Mutations of a minibinder against an Aeromonas response regulator

The starting design is a 90-residue minibinder that sits against a response regulator transcription factor from Aeromonas, mainly through its first helix. Nothing here is measured in an experiment: structures and outcomes alike are a model's predictions.

Target sequence: MDTRVNVILICDLPIVAWGLREMIAAQPDQMELIASVAHASEVAQWIDSDKCYVALLDLDGRHGIEQIPALLSGSNVRVLTLSSRDEFELQDRAVLAGACGAISKREPIEVLCKAIQKVHGGEYWVDRAATERILMAVVREQGASHAEQEKIARLTRKEKQTIAAITLGLDASTLGLDASTLEIAERLNISEHTLRNHLTSIYAKLGVRNRVGLYAYAQKHALTG

Starting design: EDREDLLILLTFQRRLHAYADSDDDSAAAFEFVREMFEDTVRLLKDRGSPEAVRLAAGIFRLMVEARGGRAEVDEDGRIVEALSAAELRR

On binder helix 1, L6, L7, L9 and L10 cover a largely hydrophobic target surface that includes L96, Y124, I134, L135 and V138. Around them, binder R3, R14 and D21 form salt bridges with target E141, E132 and R128, respectively. Helix 3 rests against target S75, R78 and G121. Each design below is made from the running best, initially the starting design, and compared with it.

1. E4Q removes the charge from a helix 1 glutamate that only grazes target Q142. The design ranks far worse. The model cannot place it with confidence, and so faint an original contact does not explain the drop.

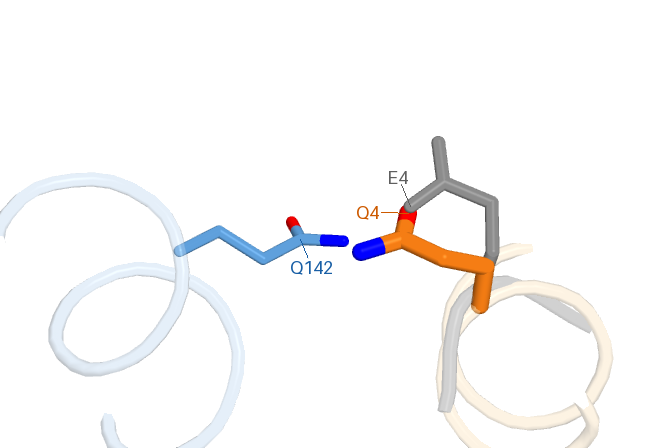
E4Q on the earlier pose near target Q142, with the old side chain gray, the new one orange and target residues blue. Here and below, any dashes link polar atoms that lie close in one sampled model; the discussion ignores those that don't recur across predictions.

2. L10Y replaces a helix 1 leucine nestled among target Y124, T131, I134 and L135. By the model, this design is far less likely to bind. No reliable pose emerges, perhaps because a larger ring with a polar hydroxyl fits poorly in this mostly nonpolar site.

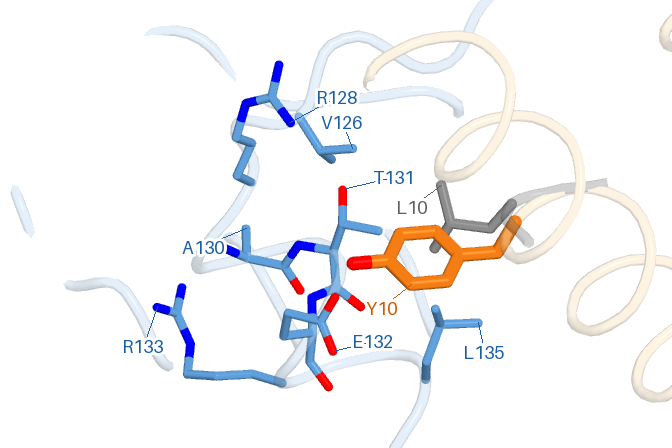
L10Y on the earlier pose, near target T131, E132 and L135.

3. D21Y puts an aromatic ring in place of the helix 1 aspartate paired with target R128. It ranks far lower, and its placement is uncertain. Tyrosine cannot form the salt bridge, though its bulk may matter as well.

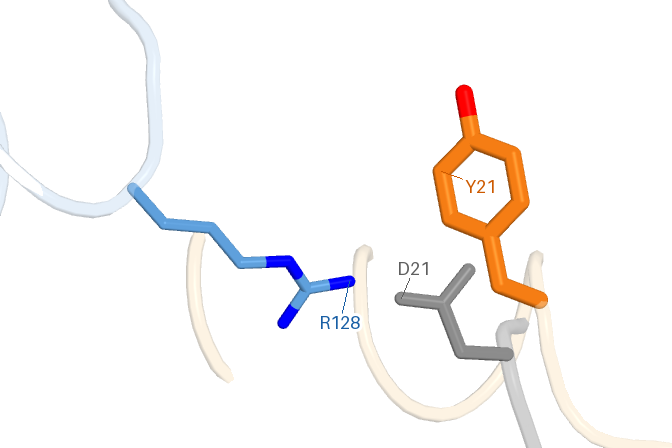
D21Y on the earlier pose, beside target R128.

4. G58Y adds a large side chain where helix 3 just brushes target G121. The result ranks far worse and has no dependable pose. Two facing glycines let backbones approach closely, so there may be no room for a ring.

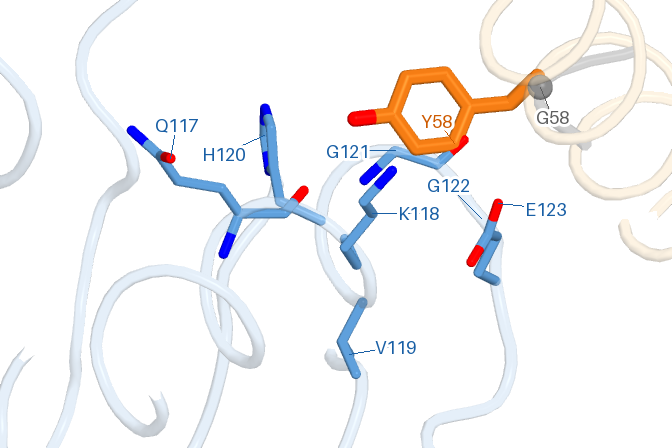
G58Y on the earlier pose, with target Q117 through E123.

5. L6G strips away the helix 1 side chain that lies against target V95, L96 and Y124. Binding becomes far less likely, by the model, which finds no convincing arrangement. Glycine probably costs both hydrophobic contact and helix stability.

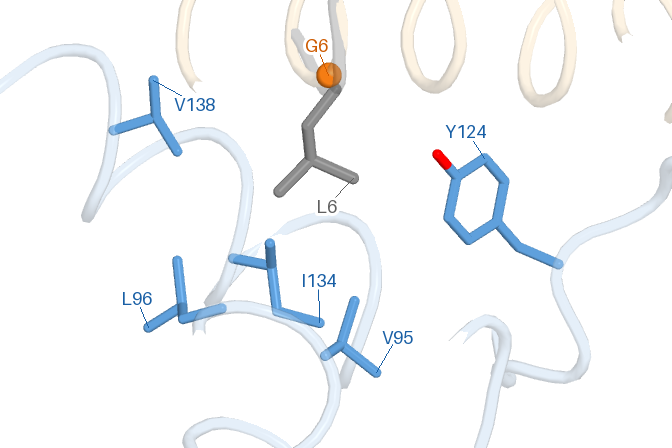
L6G on the earlier pose, near target V95, L96 and Y124.

6. L6W instead enlarges that leucine, which meets target V95, L96 and Y124. This design also ranks far lower, without a settled pose. Together, the two mutations suggest a site suited to a medium-sized hydrophobic group.

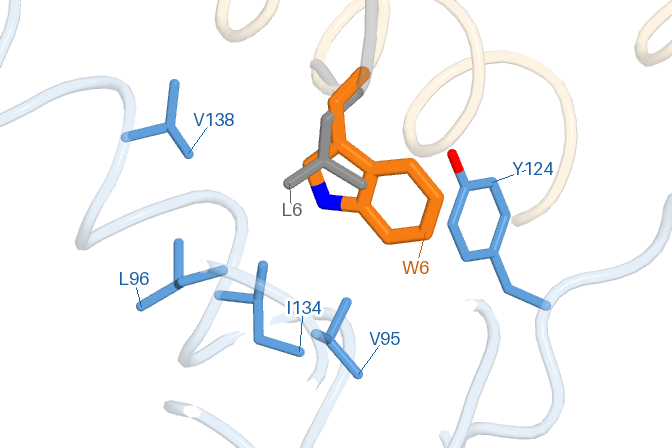
L6W on the earlier pose, near target L96, Y124 and I134.

7. L7E introduces a charge at the helix 1 leucine touching target V138. It ranks far worse, so the starting design remains the running best. The pose is uncertain, but a carboxylate would plausibly give up water beside valine without gaining a polar partner.

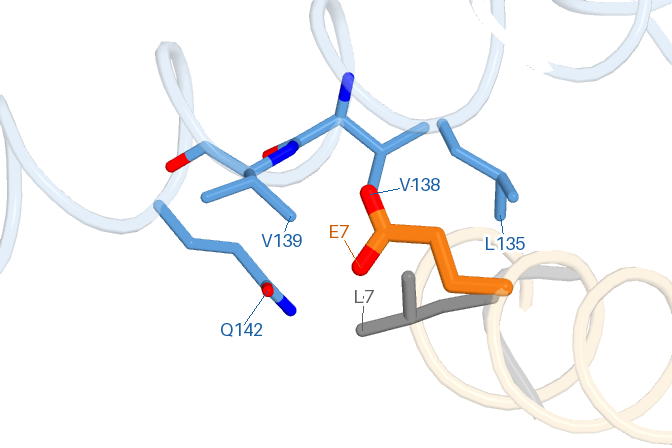
L7E on the earlier pose, near target L135, V138 and V139.

8. R42E reverses the charge of a helix 2 residue that has no steady contact with the target. The design ranks better and becomes the running best. E42 forms a salt bridge with target R209 and a hydrogen bond to N210, so charge complementarity is the likely reason. The pose also shifts: binder E4 pairs with target K220, and binder Y19 and F32 reach target L177. Meanwhile, binder L7, L10 and D21 lose target V138, T131 and R128, respectively.

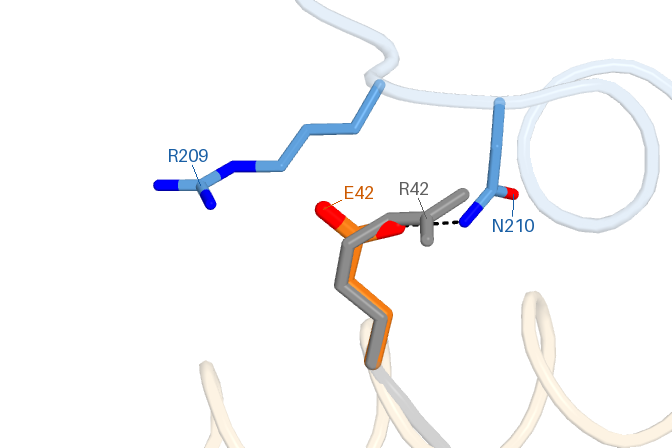
R42E with target R209 and N210, the old binder laid onto the new pose.

9. D21E lengthens an aspartate that now lacks a steady target partner. Although the charge is kept, the design ranks far lower. It cannot be placed reliably, and the contacts do not account for this sensitivity.

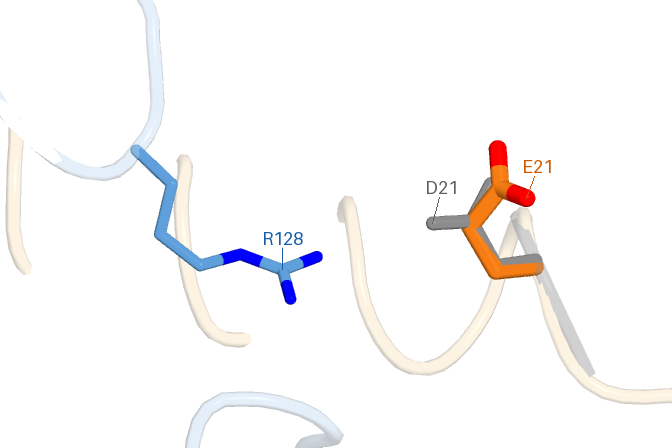
D21E on the earlier pose, beside target R128.

10. R14N shortens a helix 1 arginine that pairs with target E132, lies against L175 and hydrogen-bonds to Q219. By the model, binding is less likely. Asparagine merely skims target R128 and L170, and binder L10 loses target L135. The position appears to need arginine's reach and charge.

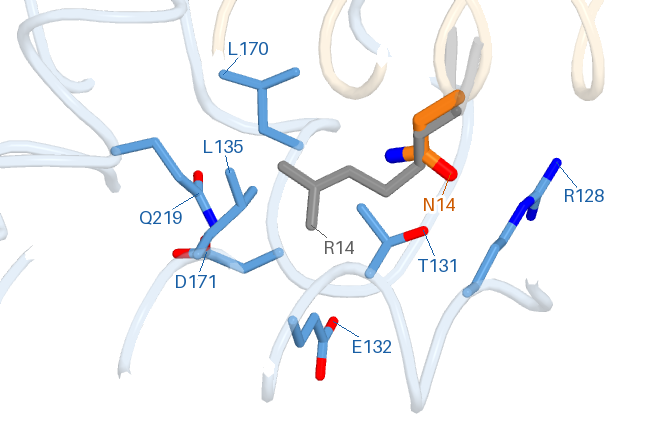
R14N among target R128, E132, L170 and Q219.

11. L7F places a ring at a leucine that now rests on target K220. The design ranks about the same, and L7 is kept. Phenylalanine contacts target L135, V138, V139, A216 and Q219, but binder Y19, M36 and L43 lose target L177, V212 and N210, respectively. The gains and losses may cancel.

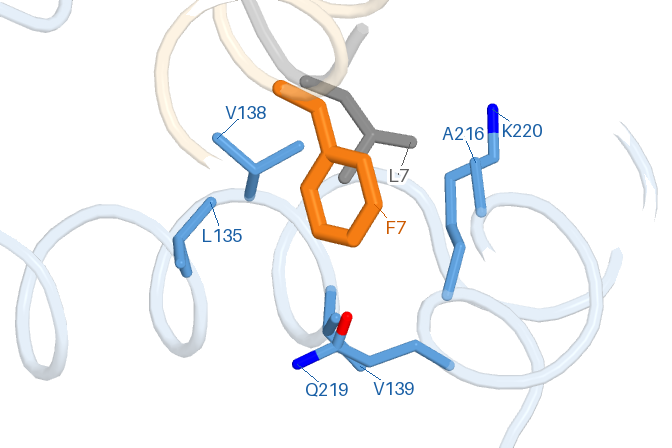
L7F among target L135, V138, A216 and K220.

12. R15I exchanges a helix 1 arginine, which touches target L170 and forms a salt bridge with D178, for a branched hydrocarbon. It ranks higher and is carried forward. Isoleucine settles against target L177 and Y215. Binder T11 also gains target Y215, binder F32 reaches target A179, and binder D39 hydrogen-bonds to the backbone of target R211. Compact nonpolar packing seems worth more here than the salt bridge.

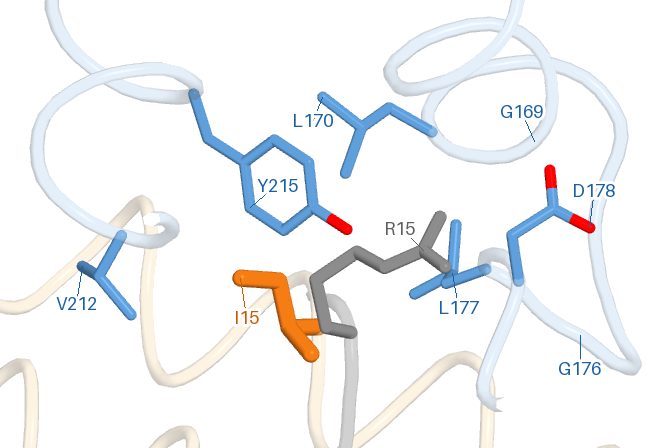
R15I among target L170, L177, D178 and Y215.

13. I15M makes the side chain against target L177 and Y215 longer and more flexible. The model finds this design far less likely to bind. Methionine keeps target Y215 but trades L177 for L170. Binder A18 gains target L175, while hydrogen bonds vanish from binder T11 to target Q219 and from binder D39 to the target V212 backbone. Shape therefore appears to matter beyond hydrophobicity.

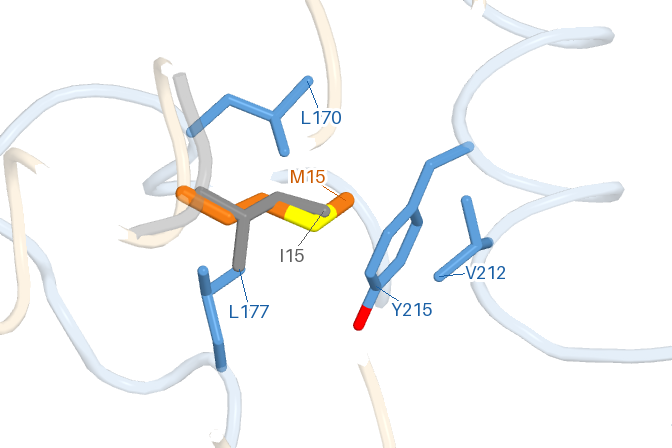
I15M among target L170, L177, V212 and Y215.

14. I59N puts an amide on helix 3, where isoleucine makes only glancing contact with target G121, G122 and E123. This design ranks better and takes over as the running best. Asparagine lies against target E123 and hydrogen-bonds to the backbone of E123 and Y124, which an isoleucine side chain cannot do and which probably explains the gain. Binder L6 and L7 pick up target V138, binder Q13 moves from target Y124 to T131, and binder H17 loses its hydrogen bond to target E123.

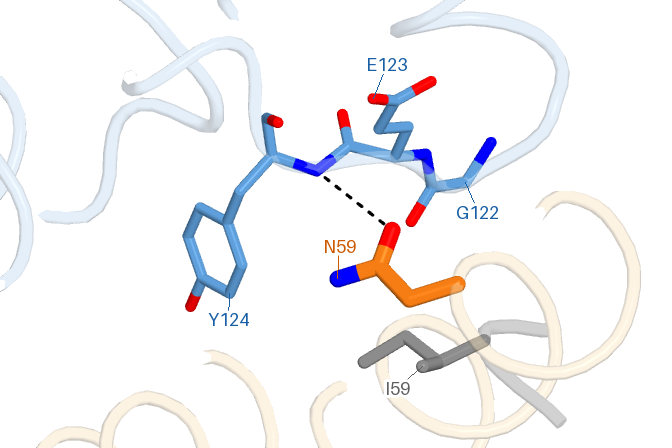
I59N beside target G122, E123 and Y124.

15. Y19L removes the ring from a helix 1 residue leaning on target L177. The ranking is essentially unchanged, and Y19 stays. Leucine touches the same residue, suggesting that nonpolar contact is enough here.

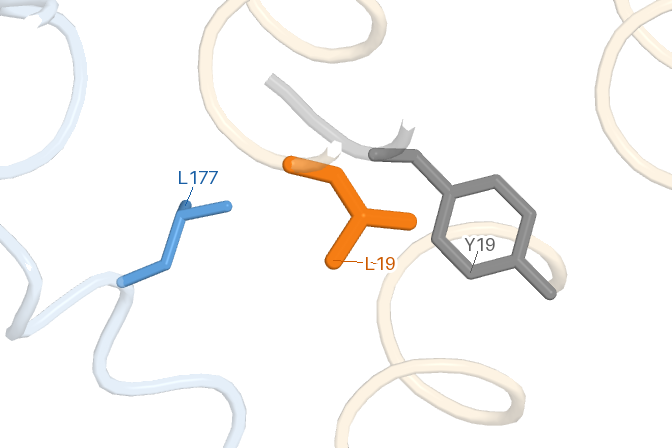
Y19L beside target L177.

16. N59D turns the amide bonded to the backbone of target E123 and Y124 into a carboxylate. The design ranks lower. Only the Y124 bond survives, plausibly because aspartate cannot donate a side-chain hydrogen bond and may be repelled by target E123. Binder Q13, E42 and L55 also lose packing contacts, while R3 gains packing against target E141.

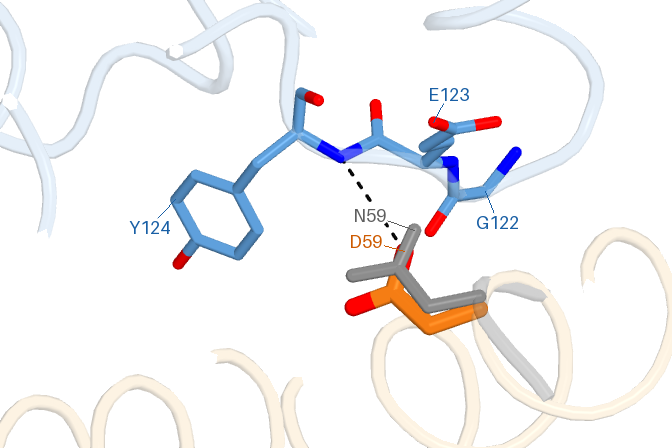
N59D beside target G122, E123 and Y124.

17. L62G deletes a helix 3 side chain resting on target G121 and E123. The design is more likely to bind, by the model, and the mutation is kept. Glycine scarcely reaches target E123. Binder H17 gains target D127 and binder F32 gains target L175, while binder Y19 and F32 leave target L177 and binder L55 leaves target C100. Less bulk may let the binder seat differently, but the contacts give no clear explanation.

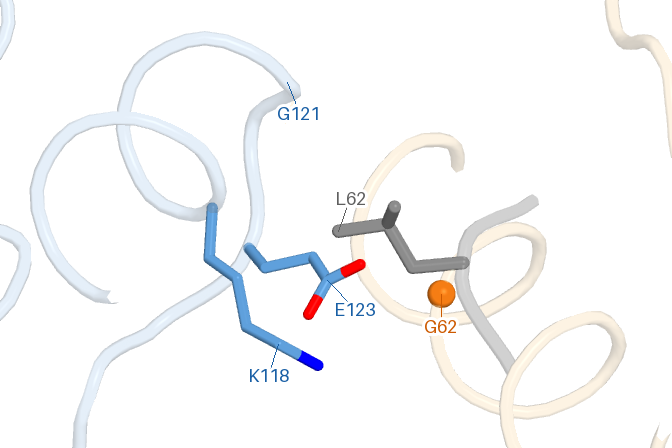
L62G near target K118, G121 and E123.

18. A18F enlarges a helix 1 alanine in faint contact with target R128, A172 and L175. It ranks worse and is not kept. The ring meets target R128, L170 and L177, while binder F32 gains target L177 but loses L175, A179 and Y215. The added bulk probably disturbs the seating of helix 2.

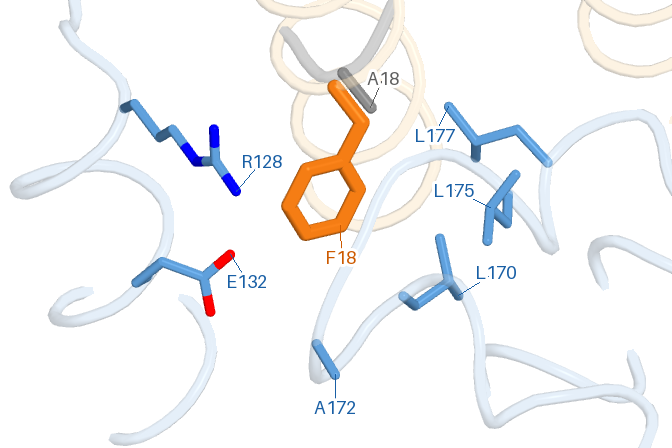
A18F among target R128, L170, L175 and L177.

The overall best design is R42E+R15I+I59N+L62G. It ranks far better than the starting design, and its interface is predicted with confidence.

Final design: EDREDLLILLTFQRILHAYADSDDDSAAAFEFVREMFEDTVELLKDRGSPEAVRLAAGNFRGMVEARGGRAEVDEDGRIVEALSAAELRR

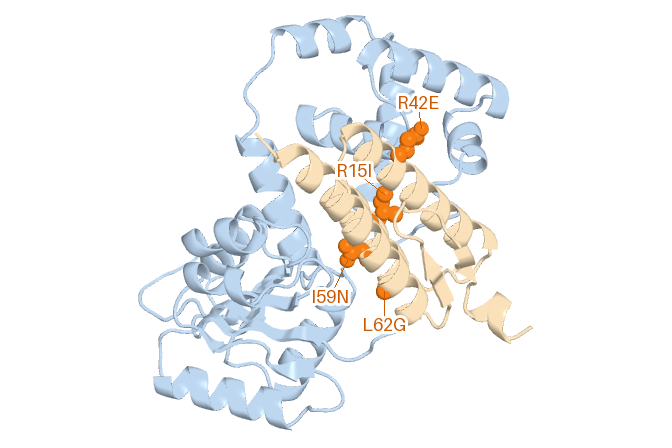
The whole final complex, with the target pale blue, the binder pale orange and side chains that differ from the start as orange spheres.

The predictions favor a binder whose first helix lays medium-sized hydrophobic side chains over target L96, Y124, I134, L135 and V138. Leucines at binder positions 6, 7, 9 and 10 do this, with phenylalanine tolerated at 7. Complementary charges border that patch: binder R3, E4, R14 and D21 pair with target E141, K220, E132 and R128, respectively. Binder position 15 favors a compact, branched isoleucine against target Y215.

On helix 2, the favored design offers the acidic E42 and D46 to target R209, and D39 to the backbone of target R211 and V212, with binder F32, M36 and L43 packing alongside. On helix 3, the model prefers a neutral amide at 59, facing the backbone of target Y124, and glycine at 58 and 62.

The predictions argue against large rings at binder positions 6, 10, 18, 21 and 58, glycine at 6, negative charge at 7 or 59, and a short neutral residue at 14. Even the conservative E4Q, D21E and I15M rank far lower, so chemical similarity alone is a poor guide to what this modelled interface accepts.